The target, a tetratricopeptide repeat protein from Bacteroidota: MASFERIEQIKTFLEKTPEDAFLNYALAIEYIALNKDDEAKSIFVKLIEVQPDYFATYYHLAKLYEREANDSKAIATYEAGINVTKRLGEKHALSELSAALEELTF

The starting binder, a nanobody: EVQLQASGGGLVQPGGSLRLSCAASGIDIDLYEMSWYRQAPGKQREVVATILNDGRTFYQDSVEGRFTISRDMAKNTVYLQMNSLKPEDTAVYFCNALRLGADRDDYWGQGTQVTVSS

Computed backbone of the complex, before any changes:
């Protein structure tokens, strides 16, 4: 499906529930697909501030920081995600975050 | 191979009901956000209903109260119960499975035609 069409549909659902973590996360992912990294980053930063336990955010936000060569923020974001996923018992997400952090820190 | 097989469409009179089924293979639907989309001739494809992996549901305004999305984990199948059907519900209906992990897993089924005609 084209990301533009999905963005409009997600925005329609967000009119009813503007703070929904999944809908905001899904919107940010569509912005990444359109090479709109600044828009995606803004959404992910807000998600972590408002809903830090929505662990899906951390991997993608850290990747955005890597793409802009901000390795210190990328590392901090991976580490925050690792702490959250450990606490929540989310083994798959923990593994993904840990692998990405290892790759970045050599 | 991932397959989403949609079925249950057909011709129905206004006010009637249909139940669409989307049988999944190659994925476990409890890891995915499952949606029904529809596309009428000459129109953009639009989301009708979504069920998240945590069970929360979202509906397009025009179908809320008439349509119910549900899933059966034992059968790995997602349903759309469509009640009080109207001619404007006429469309090809598509099942979608989406997971937004490190990679985007985005799968689509073949459509099933729903026609509401007086």
């Amino acid at each position: 499906m084209a990301s533009f069409e999905r963005i409009e549909q997600i925005k329609t659902f967000l009119e009813k529930t503007p703070e929904d973590a999944f809908l905001n996360y899904a919107l940010a992912i569509e912005y990444i697909a359109l090479n709109k990294d600044d828009e995606a980053k803004s959404i992910f930063v807000k998600l972590i501030e408002v809903q830090p336990d929505y662990f899906a955010t951390y991997y993608h936000l850290a990747k955005l920081y890597e793409r802009e060569a901000n390795d210190s923020k990328a590392i901090a974001t991976y580490e925050a995600g690792i702490n959250v996923t450990k606490r929540l018992g989310e083994k798959h997400a923990l593994s993904e975050l840990s692998a990405a952090l290892e790759e970045l820190t050599f | 191979e991932v397959q989403l097989q949609a079925s249950g469409g057909g011709l129905v009179q206004p006010g009637g009901s249909l139940r669409l089924s989307c049988a999944a293979s190659g994925i476990d639907i409890d890891l995915y956000e499952m949606s029904w989309y529809r596309q009428a001739p000459g129109k953009q494809r639009e989301v009708v209903a979504t069920i998240l992996n945590d069970g929360r549901t979202f509906y397009q305004d025009s179908v809320e109260g008439r349509f119910t999305i549900s899933r059966d984990m034992a059968k790995n199948t997602v349903y759309l119960q469509m009640n009080s059907l109207k001619p404007e519900d006429t469309a090809v209906y598509f099942c979608n499975a989406l997971r937004l992990g490190a990679d985007r897993d985005d799968y689509w089924g073949q459509g099933t035609q729903v026609t509401v005609s007086s």

The site lay mostly on the target's N-terminal helices, where F13, F22 and L23 formed a hydrophobic patch bordered by K16 and D20. The nanobody approached this area with CDR2 and nearby framework residues, while other framework side chains met target M1. CDR3 ran past target Y25, I29 and E30 toward Y59 and H60. Numbering is sequential along each chain and follows no antibody scheme. All structures and binding outcomes here were computed, not measured.

## Trial 1: L52I

In CDR2, L52 rested against target F22. The binder with L52I was predicted to outbind the starting design, and the mutation was kept. Isoleucine touched the same ring, so its branching may simply have fitted better.

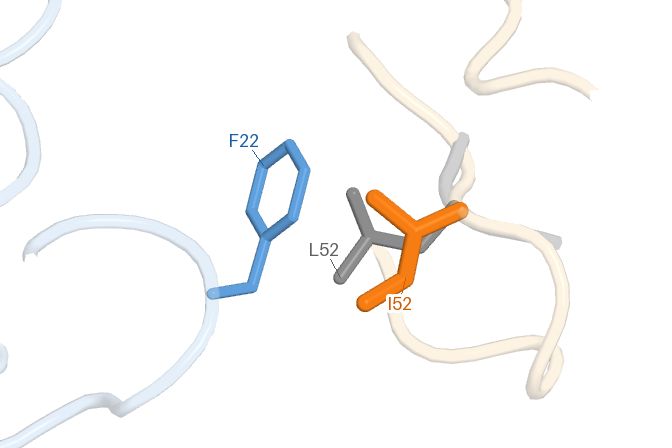
L52I beside target F22, with the old side chain gray, the new one orange and the target blue. In every panel, a dashed line is a polar contact in that particular model; only those that persist from model to model count as bonds in the text.

## Trial 2: F58N

F58, also in CDR2, lay against target F13, D20, F22 and L23. What F58N did to predicted binding was weaken it severely. No reliable pose emerged, probably because a small polar amide could not replace a ring on that greasy patch.

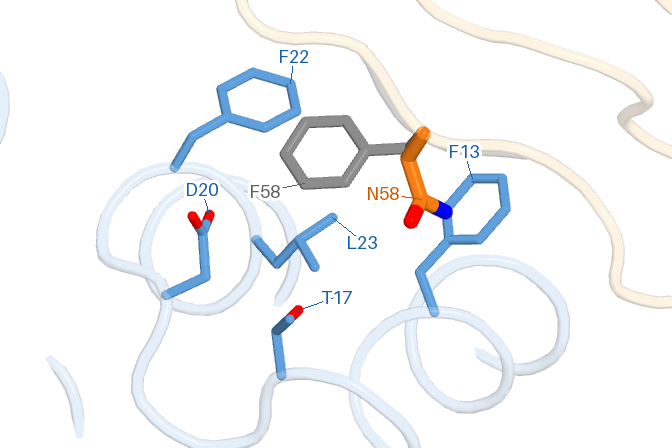
F58N laid onto the earlier pose, with target F13, T17, D20, F22 and L23.

## Trial 3: R104E/D106L

In CDR3, R104 formed a salt bridge with target E30 while sitting near the like-charged target R6; D106 had no steady partner. My prediction for R104E/D106L was much weaker binding. The binder could not be placed with confidence. A glutamate facing E30 may have been repelled, but neither mutation was tested alone.

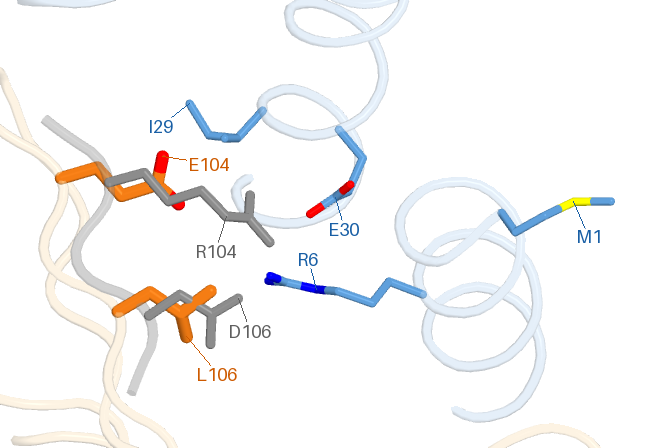
R104E/D106L with target M1, R6, I29 and E30.

## Trial 4: L98F

L98 in CDR3 only grazed target R6. The binder with L98F was predicted to underperform the best design so far. The ring pressed against R6 and contacts formed elsewhere, but binder L100 lost its packing against target Y25, and backbone hydrogen bonds to target K16 and H60 disappeared. The extra bulk probably shifted the binder.

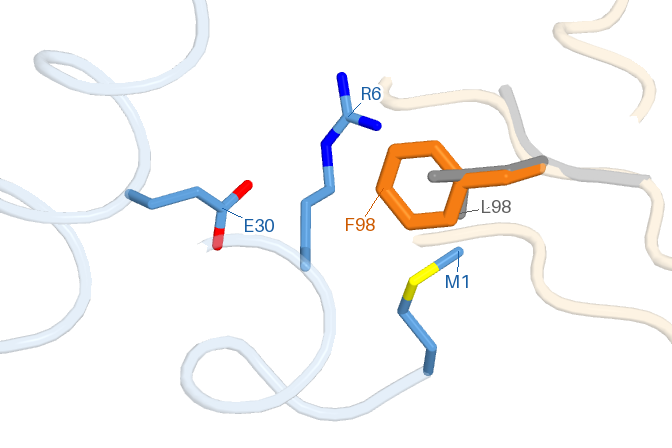
L98F with target M1, R6 and E30, the old binder laid onto the new pose.

## Trial 5: E33A/F58Y/Y59F/A102R

E33 in CDR1 paired with target R6 and touched F22. In CDR2, F58 covered the hydrophobic patch and the Y59 backbone bonded to target K16, while A102 in CDR3 touched the target's own Y59. What these four mutations did to modelled binding was strengthen it, and all were carried forward.

Y58 gained a hydrogen bond to target D20, and R102 added a salt bridge to target E96 and a backbone bond to H60. A33 still touched F22, whereas F59 merely brushed F13 and binder L100 lost contacts. The new polar pairings were plausible contributors, though the credit could not be divided.

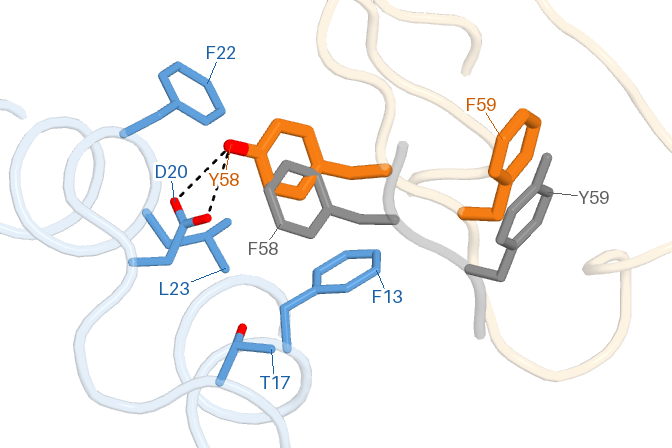
F58Y/Y59F with target F13, T17, D20, F22 and L23.

## Trial 6: I29V/L31S

In CDR1, I29 had no steady target contact and L31 touched target H92. My prediction for I29V/L31S was stronger binding, and both were kept. Neither new residue engaged the target. Elsewhere, binder Y37 met target Q9, R45 paired with E5 and Y58 reached F13, while other contacts lapsed, so any benefit was probably indirect.

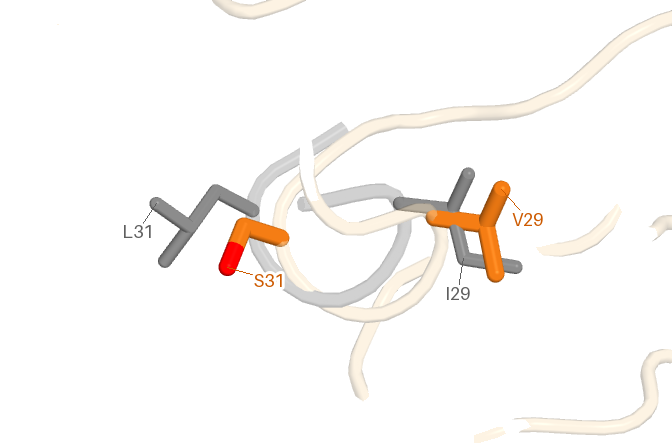
I29V/L31S, the old binder laid onto the new pose, with no target residue close enough to draw.

## Trial 7: D28T

D28 in CDR1 made no lasting contact with the target. The binder with D28T roughly matched the best design so far in predicted binding and was not adopted. Threonine found no partner either, as one would expect outside the interface.

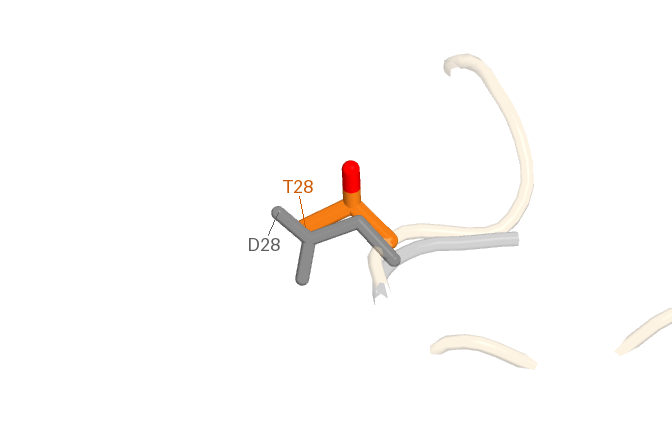
D28T, with no target residue close enough to draw.

## Trial 8: T50M

T50 in CDR2 just reached target F13. What T50M did to computed binding was leave it about as it was, so threonine stayed. Methionine lay against target F13 and F22, but binder Y58 lost F22, which suggested one contact traded for another.

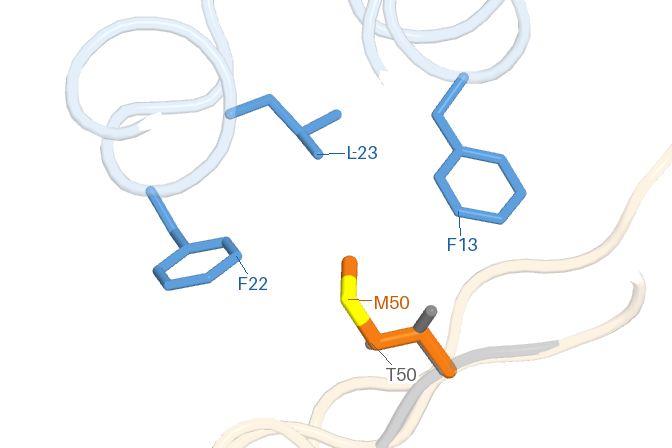
T50M with target F13, F22 and L23.

## Trial 9: D106E

By now, D106 in CDR3 formed a salt bridge with target R6 and a hydrogen bond to the backbone of M1. My prediction for D106E was weaker binding. Glutamate kept the bridge but lost the M1 bond, and binder V47 lost its backbone bond to target Q9. With charge unchanged, the extra methylene was the likely problem.

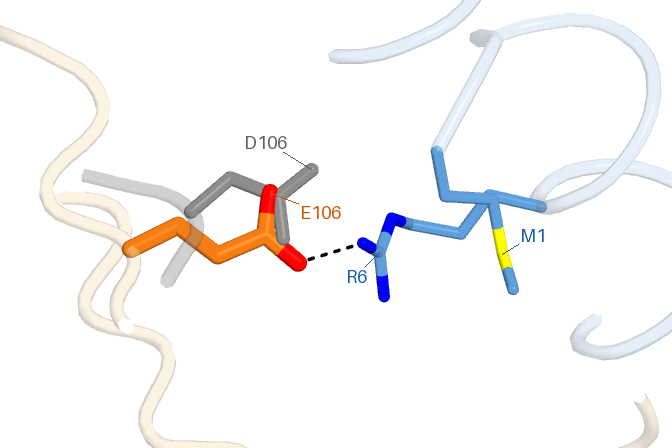
D106E with target M1 and R6.

## Trial 10: F59L/R104F

Binder F59 bonded to target K16 through its backbone, and R104 paired with target E30. The binder with F59L/R104F was predicted to fall far short of the best design so far. L59 kept the backbone bond, whereas F104 settled against target I29 and H60 without the salt bridge, and contacts with target M1, E5 and Q9 were lost. I suspected the missing charge pair, though it was not isolated.

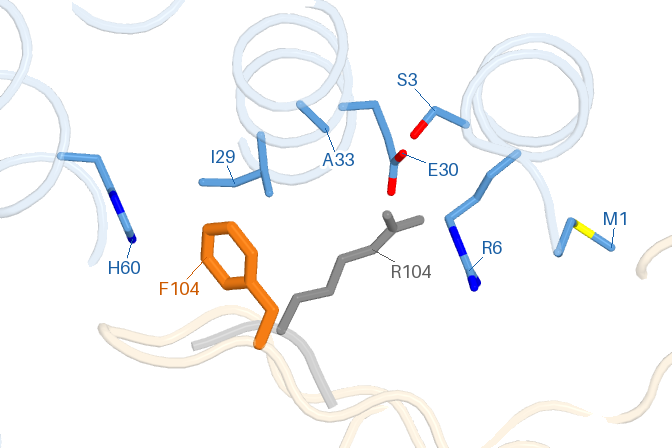
R104F with target M1, S3, R6, I29, E30, A33 and H60.

## Trial 11: Y58F/F59Y/R102A/D103P

Binder Y58 covered the patch and bonded to target D20, F59 held K16, R102 lay along target Y59 and E96, and D103 had no steady partner. What this set did to predicted binding was weaken it sharply. F58 retained only F13, binder Y59 lost K16, and A102 moved to target Y25 and I29. Proline found no partner but may have reshaped CDR3; the three accompanying reversions left the cause uncertain.

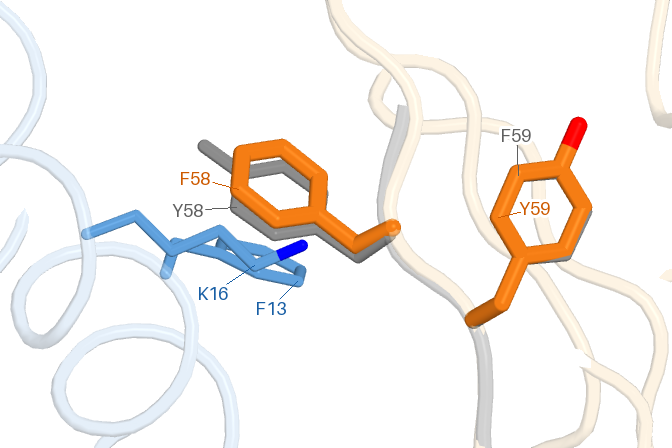
Y58F/F59Y with target F13 and K16, the old binder laid onto the new pose.

## Trial 12: F59Y/L98V/D105Y/D106E

Binder F59 bonded to target K16, L98 and D106 both met target R6, and D105 had no regular contact. My prediction for this combination was weaker binding. The K16 bond survived and Y105 stayed free, but V98 lost R6, while E106 hardly reached it and lacked aspartate's bond to M1. A looser hold around R6 seemed likely, and D106E had already been unfavorable alone.

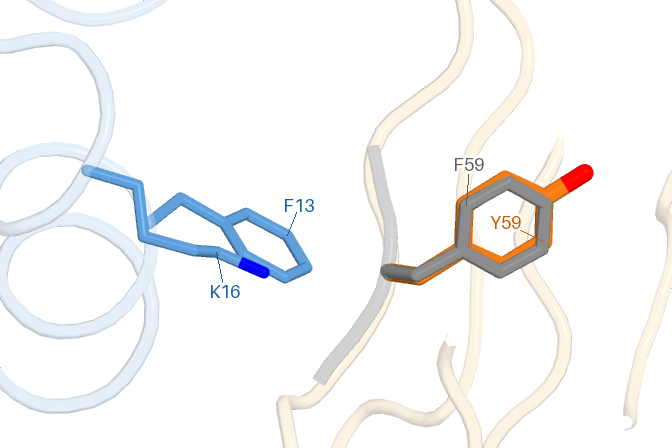
F59Y with target F13 and K16.

## Trial 13: Y58W/R102E

Binder Y58 hydrogen-bonded to target D20 from the patch, and R102 touched target Y59 and E96. The binder with Y58W/R102E was expected to underperform the best design so far. Tryptophan still covered the patch but bonded to target T17 instead, and E102 brought its negative charge close to E96. Either the repulsion or the larger ring could have been responsible.

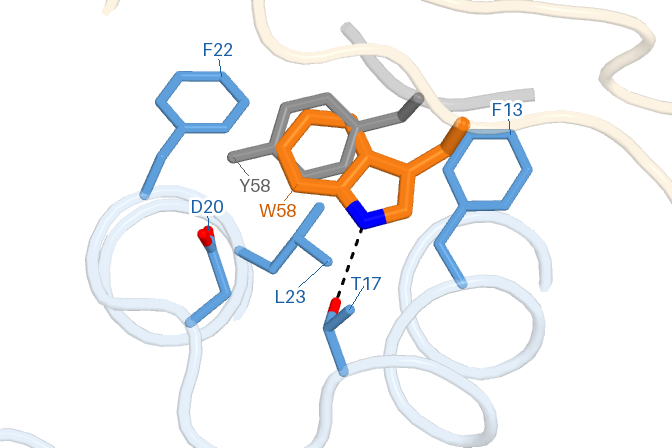
Y58W with target F13, T17, D20, F22 and L23.

## Trial 14: L100R/G101R

In CDR3, L100 nestled against target Y25, A26 and I29, and the backbones of L100 and G101 bonded to Y25 and H60 respectively. What L100R/G101R did to modelled binding was weaken it drastically. No dependable pose remained. Two long, charged side chains probably could not fit where leucine and glycine had let the loop lie close.

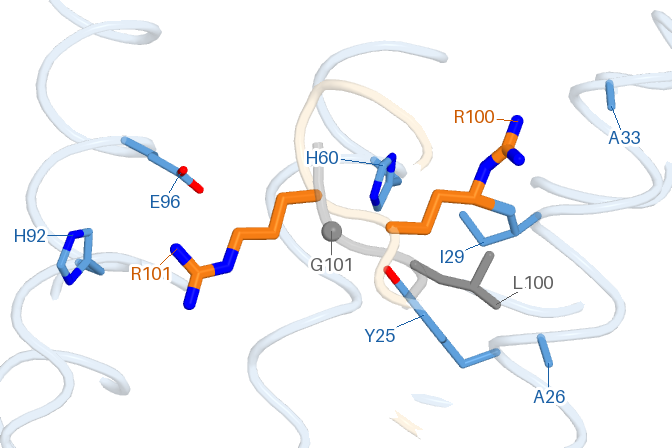
L100R/G101R with target Y25, A26, I29, A33, H60, H92 and E96.

## Trial 15: V29I/Y58Q/F59Y/R102A

Binder V29 stood clear of the target, Y58 occupied the patch, F59 bonded to K16, and R102 met target Y59 and E96. My prediction for these mutations was far weaker binding. The complex could not be modelled reliably. Three changes restored starting residues, so I suspected Y58Q most, given its resemblance to F58N.

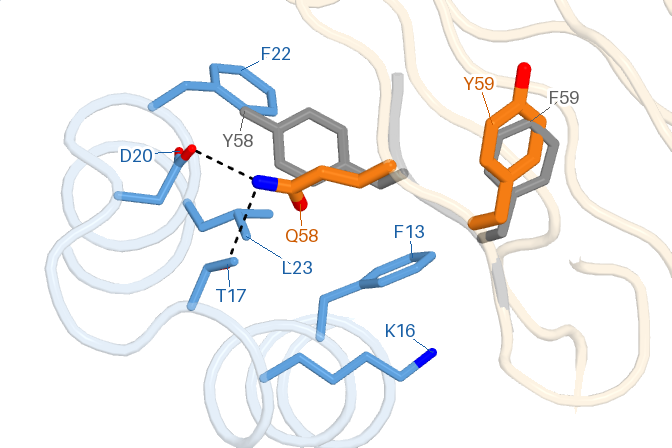
Y58Q/F59Y with target F13, K16, T17, D20, F22 and L23.

## Trial 16: Y58R

Binder Y58 touched target F13, F22 and L23 as well as the acidic D20. The binder with Y58R was predicted to trail the best design so far by a wide margin. It found no convincing pose. Arginine could in principle pair with D20, but that apparently could not make up for the aromatic ring.

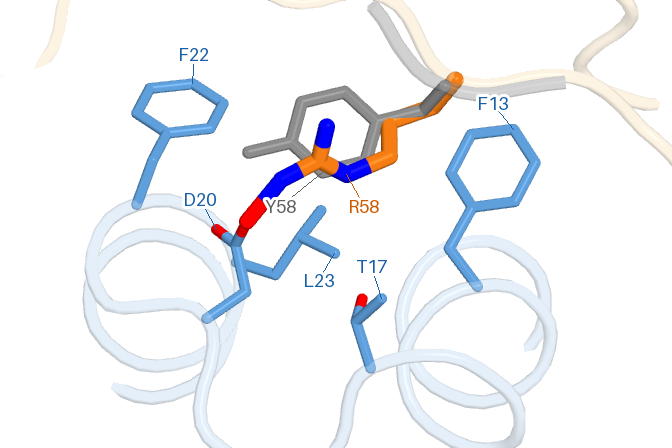
Y58R with target F13, T17, D20, F22 and L23.

## Trial 17: I52F/Y58K

Binder I52 and Y58 both leaned on target F22, with Y58 spanning the rest of the patch. What I52F/Y58K did to predicted binding was weaken it greatly. The pose was again uncertain. Lysine followed the pattern of the other nonaromatic residues at 58, so the effect of F52 could not be read.

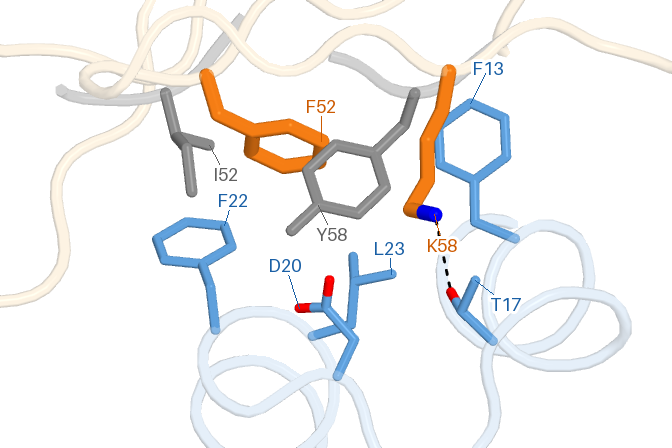
I52F/Y58K with target F13, T17, D20, F22 and L23.

## What this target wants

The best design overall came from trial 6 and carried I29V/L31S/E33A/L52I/F58Y/Y59F/A102R. It was predicted to bind far better than the start, with a confidently modelled interface.

Its sequence: EVQLQASGGGLVQPGGSLRLSCAASGIDVDSYAMSWYRQAPGKQREVVATIINDGRTYFQDSVEGRFTISRDMAKNTVYLQMNSLKPEDTAVYFCNALRLGRDRDDYWGQGTQVTVSS

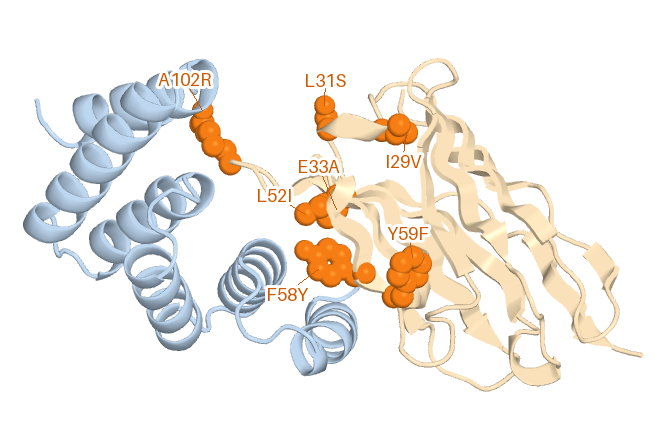
The final complex, with the target pale blue, the binder pale orange and side chains that differ from the start as orange spheres.

The predictions favored an aromatic residue at binder position 58, covering target F13, F22 and L23, with tyrosine also able to bond to D20. Beside it, isoleucine was preferred to leucine at 52. Around that patch, the best design kept salt bridges from binder R56 to target D20, and from binder D61 and E64 to target K16, though these were never varied.

In CDR3, the predictions favored leucine at 98 and the short aspartate at 106, both against target R6. Evidence from combined mutations also supported hydrophobic L100 and tiny G101 lying close to the target helices, with arginines at 102 and 104 facing target E96 and E30.

The changes to avoid, by these predictions, were amide or basic side chains at 58, a bulky ring at 98 and a longer acid at 106. Less certainly for any single position, they also included arginines at 100 and 101 and the loss of positive charge opposite those two target glutamates.